Student: The target is a sigma-70-like protein from Dinghuibacter, possibly just one domain of it. Its sequence is MHAIDLEPCVPGEIAADLDLIKRLQRKDLLAYRELIERYYSFVYMMALTLHRDETVADQYVLELFTHAWNHASGMTARGSLRSYFFKLIYAKYQRYVSMLPTIKEMV

The binder is a nanobody, numbered sequentially along its chain, and starts as QVQLVESGGGLVQPGGSLRLSCAASRSLNSAYEVGWYRQAPGKERESVASHFLGGTPAYADSVKGRFTISRDNAKNTVYLQMNSLKPEDTAVYYCTTYNFKTREESWGQGTQVTVSS

Backbone model:
């Protein structure tokens, strides 16, 4: 069993997330690097668990962090960034599942 | 560890252009930040432009619209095209890489850019 960083959000993490969000909204490049440093493994390992494909996991990383950079204005101060990325991962995975052919459709 | 060598710095008049090059010793995959920092005399280093994870480039507000980062993957080379240069752009420019999987960071030796009349 891989050790996945799914620990509950701690008080210091919420404060650090709020600071990071404010800096991202100002297009601070160091904030973007810090965001990726903190959440790269979470996004990569979650995607790898769901798809069992390193190439697809790399695509999740690229797409989700690009989305975060471009849409930082939509981040809320009330949610954790871990929850934010979990929702993005889940939404992308559900779209993937919804496009898979069923056995009835394949016959 | 990636080795980085910058070139293309020099003296230029305000409004002029320079193109910086950064040759990397190996191919850089999607796990890398590849970018440019600068440091003016008596100031802290600041990030200028980066490609994160092989994606869309990102820029500091002070250079947005004037500077363009690009790659030539066949040559393992990263470029910084600097247009409409201002005296406040005077600094040593460093090429950098950071690998988000391995946490390894590399810096070039720097190249001097001087914008003066």
């Amino acid at each position: 069993m891989h050790a996945i960083d799914l620990e509950p959000c701690v008080p210091g993490e919420i404060a650090a997330d709020l600071d990071l969000i404010k800096r991202l909204q100002r297009k601070d490049l160091l904030a973007y690097r810090e965001l990726i440093e903190r959440y790269y493994s979470f996004v990569y390992m979650m995607a790898l668990t769901l798809h069992r494909d390193e190439t697809v996991a790399d695509q999740y990383v690229l797409e989700l962090f690009t989305h975060a950079w471009n849409h930082a204005s939509g981040m809320t101060a009330r949610g954790s960034l871990r929850s934010y990325f979990f929702k993005l991962i889940y939404a992308k995975y559900q779209r993937y599942v919804s496009m898979l052919p069923t056995i009835k459709e394949m016959v | 560890q990636v080795q980085l060598v910058e070139s293309g710095g020099g003296l230029v008049q305000p409004g002029g252009s320079l193109r910086l090059s950064c040759a990397a010793s190996r191919s850089l995959n999607s796990a890398y930040e590849v970018g440019w920092y600068r440091q003016a005399p008596g100031k802290e280093r600041e990030s200028v432009a980066s490609h994160f994870l092989g994606g869309t480039p990102a820029y500091a507000d002070s250079v947005k619209g004037r500077f363009t980062i690009s790659r030539d993957n066949a040559k393992n080379t990263v470029y910084l095209q600097m247009n409409s240069l201002k005296p406040e752009d005077t600094a040593v420019y460093y090429c950098t890489t950071y690998n988000f999987k391995t946490r390894e960071e590399s810096w070039g030796q720097g190249t001097q850019v001087t914008v003066s009349s």

Where is the site?

Tutor: On a mostly helical surface, spanning target residues R26 to Y44 and D58 to W69. All structures and binding changes here are computed, not measured.

Student: Is binding impaired by Y98L, in the binder's CDR3?

Tutor: Yes, severely, by prediction. The tyrosine rests against target R33 and E37 and hydrogen-bonds to E37. Leucine has neither ring nor hydroxyl, and the mutant finds no reliable docking position.

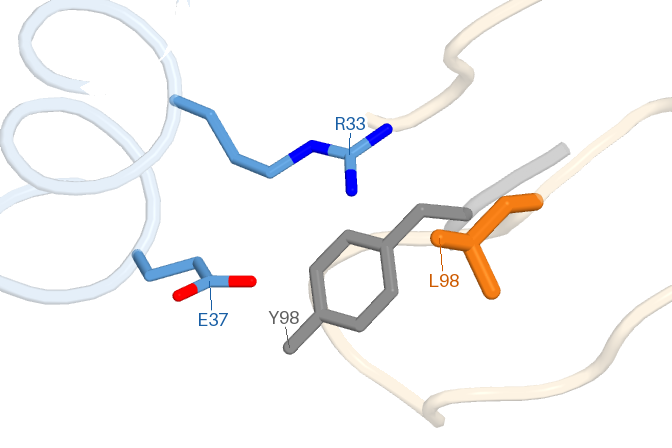
Y98L beside target R33 and E37, with the old side chain gray, the new orange and target residues blue. The close-ups each come from a single predicted structure, whose polar contacts are dashed; the text counts only contacts that most of the models share.

Student: Is binding increased, decreased or unchanged by Y32N in CDR1?

Tutor: Increased, as modelled. The binder's tyrosine has no lasting target contact and asparagine only grazes target Y40, so contacts hardly explain the gain. This mutant becomes the parent, on which further mutations are made.

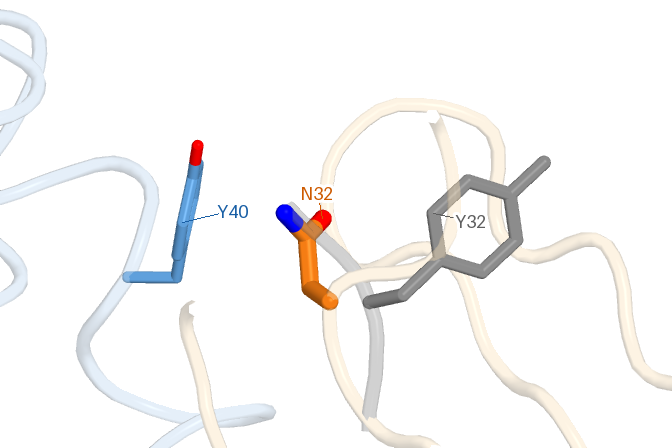
Y32N with target Y40.

Student: Does the mutant with L53W in CDR2 and Y98P hold on more tightly?

Tutor: Seemingly not; its predicted grip loosens greatly. Binder L53 nestles among target I36, Y40, V61, L62 and F65; tryptophan keeps all but Y40. Proline gives up position 98's contact with target R33, and binder E105 loses its salt bridge there. Either mutation could be responsible.

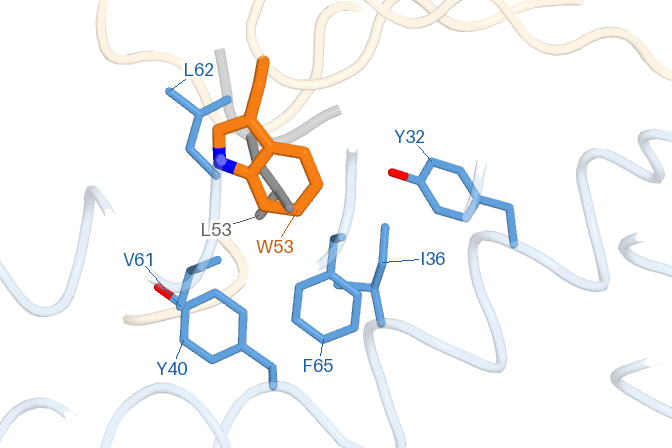
L53W among target I36, Y40, V61, L62 and F65.

Student: True or false: F52I in CDR2 with F100Y in CDR3 weakens binding.

Tutor: True, it is predicted to be much weaker. Binder F52 covers target Y32, R33 and I36, whereas isoleucine reaches only Y32. Tyrosine at 100 keeps target I36, E37 and Y40 but loses R33. The binder shifts, and the two effects cannot be separated.

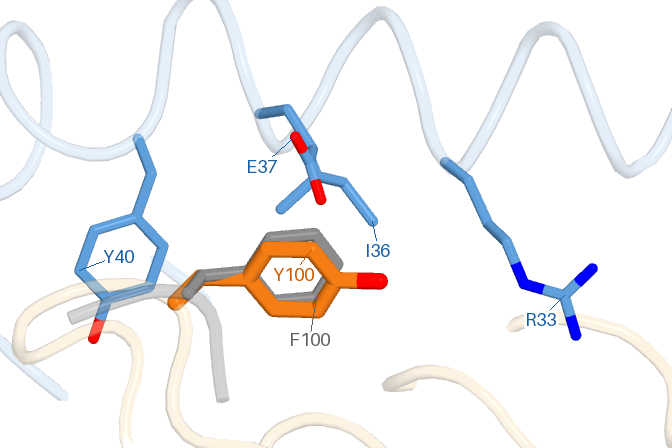
F100Y with target R33, I36, E37 and Y40.

Student: Is binding impaired by F100W?

Tutor: Yes, in the model. The binder repositions, and tryptophan leaves target R33 and E37 for Y32, V61, L62 and F65, while binder F52 and L53 lose target I36. The bigger ring may be displacing its neighbours.

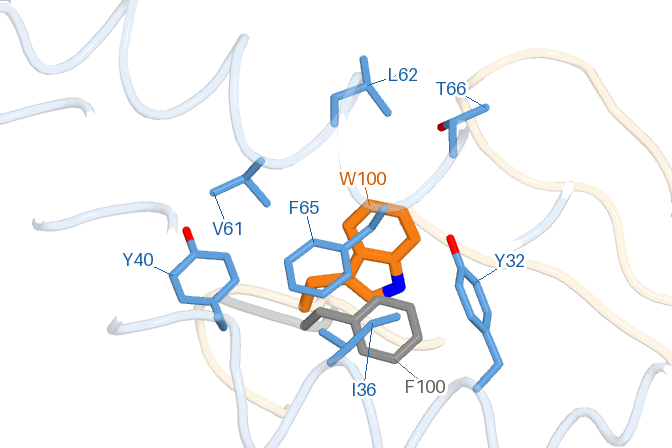
F100W near target I36, Y40 and F65, with the old binder overlaid on the new pose.

Student: How would you classify binding with L53V?

Tutor: Sharply decreased, by prediction. Valine makes no stable contact, and binder F52 and F100 slip off target R33 as the pose changes. It is probably too short to reach leucine's hydrophobic patch.

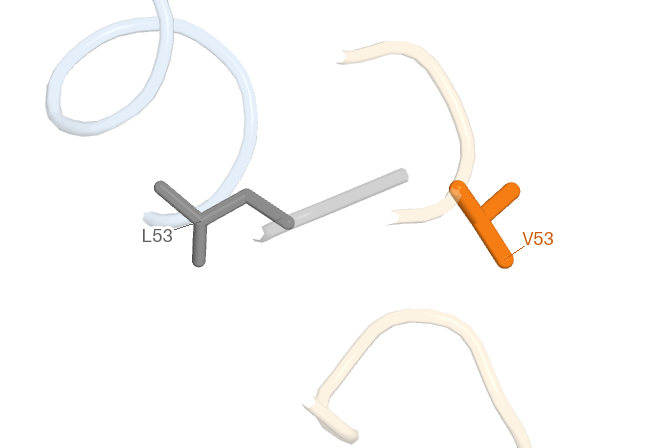
L53V, with the old binder overlaid on the new pose.

Student: Does the L53Q mutant grip more tightly?

Tutor: Seemingly not; its computed hold is far looser. Glutamine merely brushes target L62 and T66, and the binder moves, bringing its framework Y37 against target L29. A polar amide presumably suits the greasy patch poorly, despite its length.

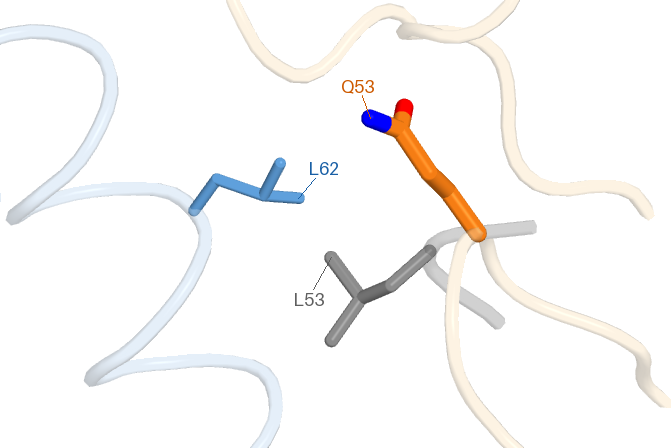
L53Q near target L62, with the old binder overlaid on the new pose.

Student: True or false: L53P makes a weaker binder.

Tutor: True, far weaker in the prediction. Proline only skims target L62, and in the altered pose binder F52 leaves target R33 and I36. Proline likely lacks reach and may also distort the loop.

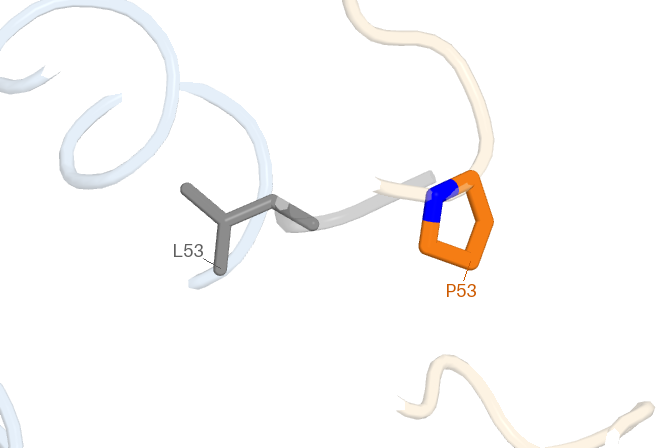
L53P, with the old binder overlaid on the new pose.

Student: Is binding impaired by L53T with Y59H, both in CDR2?

Tutor: Yes, it is expected to suffer. Threonine loses leucine's contacts, and the binder shifts. Its Y59 lightly touches target K27 and L29, histidine only K27. The other short replacements make threonine the likelier cause, though it isn't isolated.

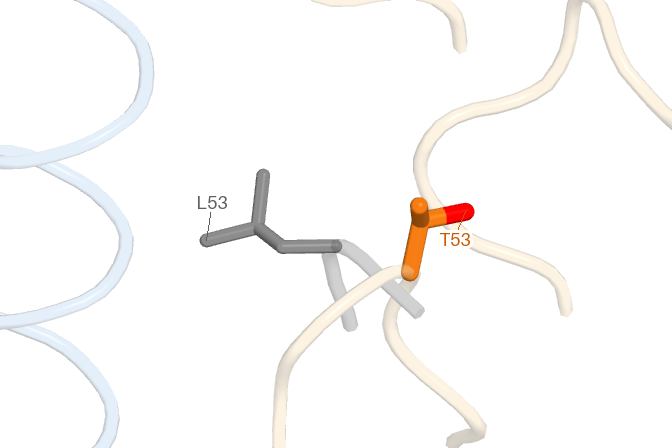
L53T, with the old binder overlaid on the new pose.

Student: Does K101L in CDR3 increase binding, decrease it or leave it unchanged?

Tutor: The model has it decreasing steeply. Lysine lies along target Y40 and Y44 and forms a salt bridge with D58. With leucine, no dependable pose emerges, suggesting that greasiness cannot replace lysine's length and charge.

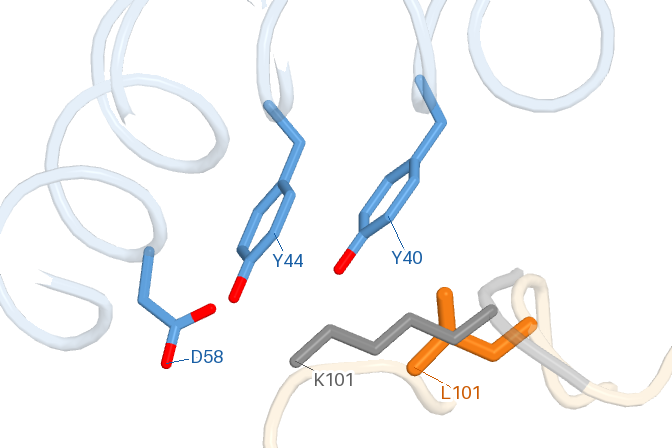
K101L with target Y40, Y44 and D58.

Student: Does the F52N mutant hold on more firmly?

Tutor: Seemingly not; the predicted grip is much weaker. Asparagine keeps only target Y32, the binder shifts, and its L53 loses target I36, Y40 and V61. The phenyl ring may help seat the whole loop.

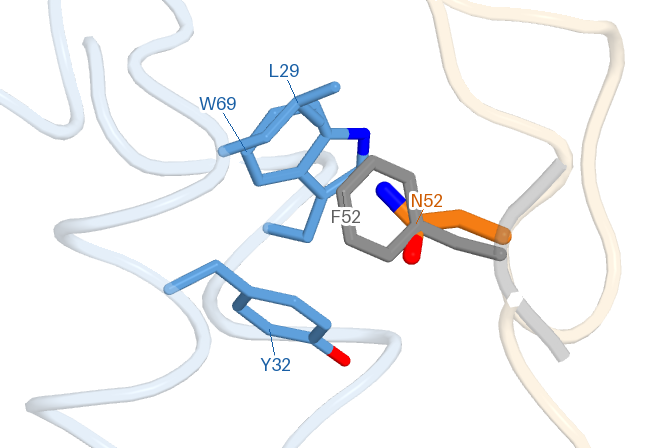
F52N near target L29, Y32 and W69, with the old binder overlaid on the new pose.

Student: True or false: F52W weakens binding.

Tutor: True, greatly, as computed. Tryptophan trades target Y32 and R33 for V61, L62 and F65, which binder L53 normally covers. Binder L53 loses target Y40, and binder K101 loses target Y44. Apparently ring size matters as well as aromaticity.

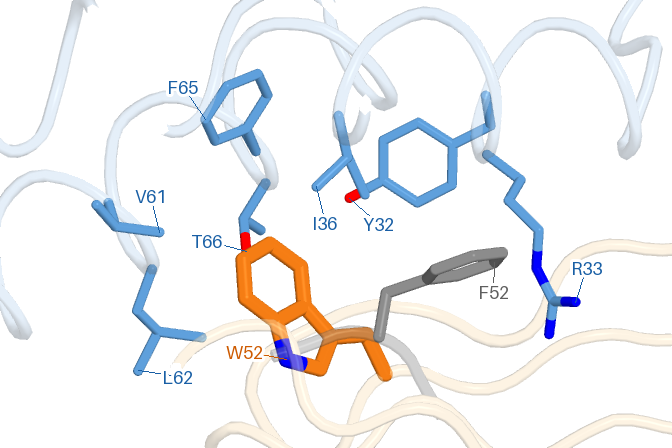
F52W among target Y32, R33, I36, V61, L62 and F65.

Student: Is binding impaired by Y98S?

Tutor: Yes, predicted binding falls. In this parent the tyrosine lies against target R33, and serine hydrogen-bonds to it instead. That bond may compensate only partly for the ring.

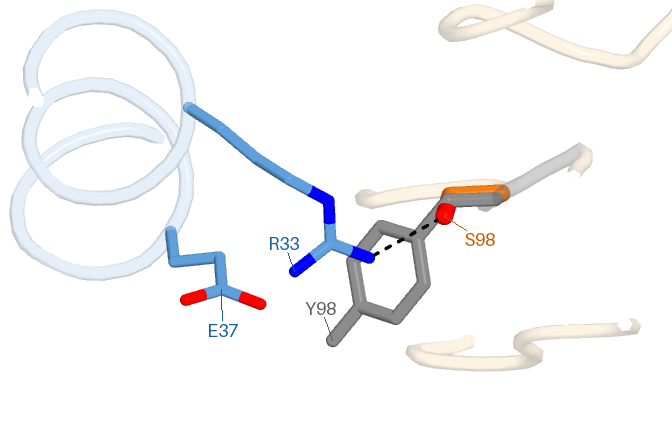
Y98S with target R33 and E37.

Student: How do you classify binding with K101R and E105F, both in CDR3?

Tutor: Heavily decreased, in the model. The parent's salt bridges, binder K101 to target D58 and binder E105 to target R33, give way to no trustworthy pose. Arginine keeps the charge and phenylalanine doesn't, but neither can be blamed alone.

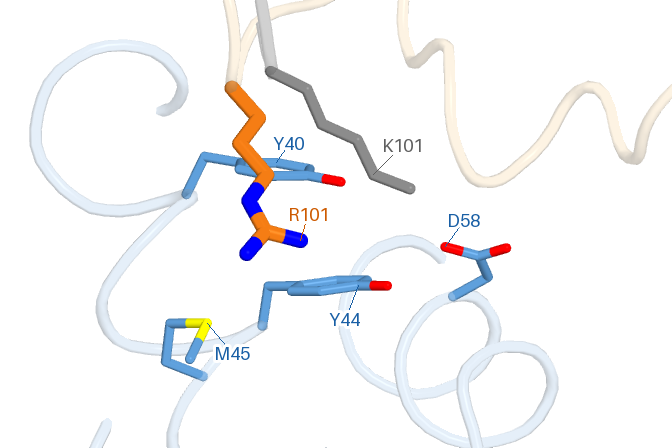
K101R with target Y40, Y44, M45 and D58.

Student: Does the mutant carrying F52V and Y59A hold tighter?

Tutor: Seemingly not; its modelled grip loosens. Valine touches target Y32 and W69 but misses R33 and I36, and alanine drops position 59's faint contacts. The binder shifts, with its L53 losing much of its patch. This resembles F52N, though alanine may contribute.

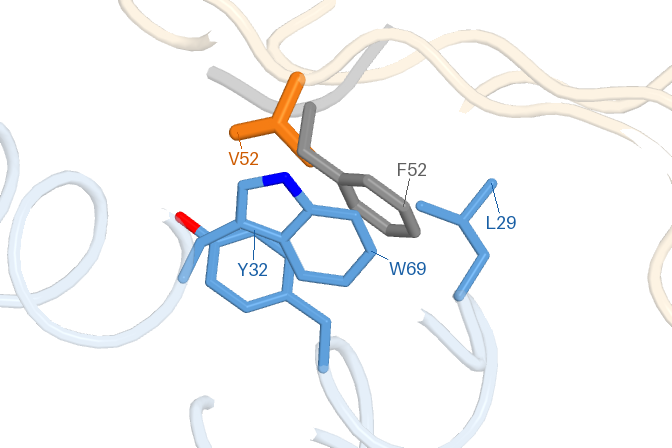
F52V near target L29, Y32 and W69, with the old binder overlaid on the new pose.

Student: True or false: V34L in CDR1 makes a weaker binder.

Tutor: False, it is predicted to become stronger. Neither side chain consistently touches the target, so contacts offer no explanation; leucine might improve the nanobody's internal packing. This is the new parent, carrying Y32N and V34L.

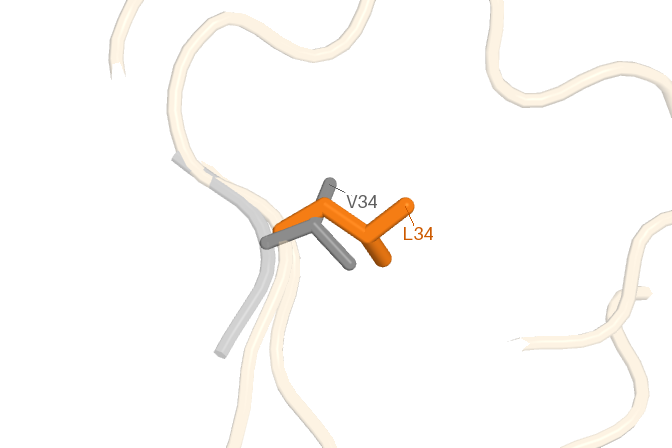
Close-up of V34L.

Student: Is binding impaired by L53F with G55V in CDR2?

Tutor: Not at all; the prediction is enhanced binding. Phenylalanine keeps target I36, V61, L62 and F65 but drops Y40, while valine adds a light touch on target T66 to glycine's on L62. Around target R33, binder S47 and S50 gain hydrogen bonds and binder E33 packs closer, while binder Y98 and E105 let go. A flat ring plausibly suits the hydrophobic patch, but the credit belongs to the pair. Both join the parent.

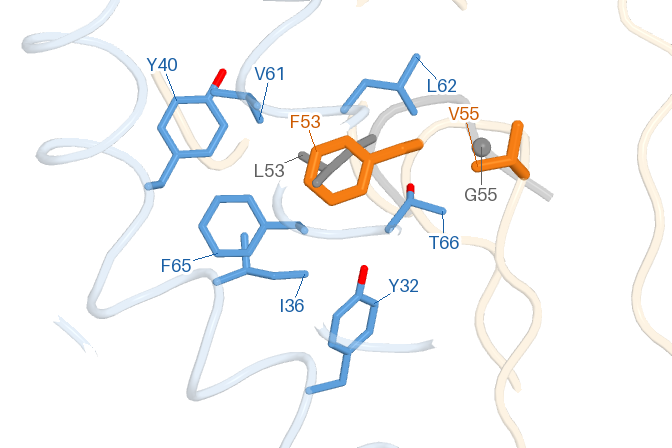
L53F and G55V with target I36, V61, L62, F65 and T66.

Student: Is binding increased, decreased or unchanged by Y98D?

Tutor: Drastically decreased, by prediction. Here the tyrosine leans on target E37 and hydrogen-bonds to it. Aspartate yields no convincing pose, perhaps because it removes the ring and brings a negative charge near that glutamate.

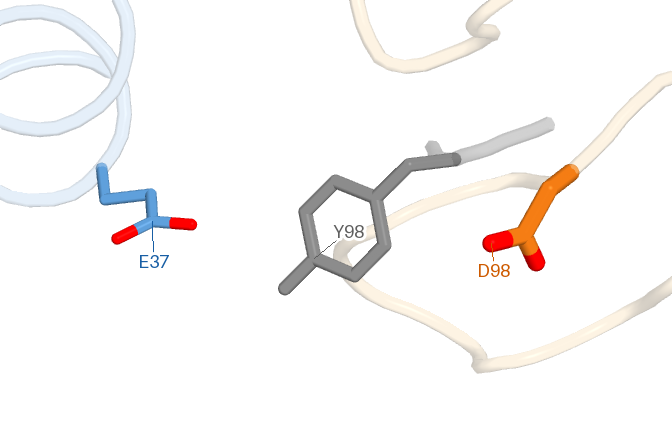
Y98D with target E37.

Student: Which design is best overall?

Tutor: The one with Y32N, V34L, L53F and G55V. It has a confidently modelled interface and is predicted to bind far better than the start. Its sequence is QVQLVESGGGLVQPGGSLRLSCAASRSLNSANELGWYRQAPGKERESVASHFFGVTPAYADSVKGRFTISRDNAKNTVYLQMNSLKPEDTAVYYCTTYNFKTREESWGQGTQVTVSS

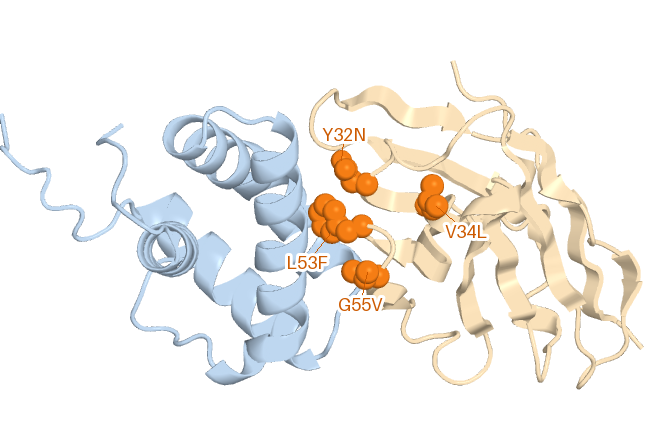
The final complex, with the target pale blue, the binder pale orange and side chains that differ from the start as orange spheres.

Student: So what does this target want from a binder?

Tutor: The predictions favor phenylalanine at binder positions 52 and 100, covering target R33 and I36, and a sizeable hydrophobe at 53, leucine or phenylalanine, against target I36, V61, L62 and F65. They favor tyrosine at 98 beside target E37, and lysine at 101 running past target Y40 and Y44 to D58. Target R33 also takes polar partners: a salt bridge from binder E33 and hydrogen bonds from binder Y37, S47 and S50.

They disfavor short or polar residues at binder 52 and 53, tryptophan at 52 or 100, and losing the tyrosine at 98 or lysine at 101. Room for improvement appears in binder positions with little or no target contact, such as 32 and 34.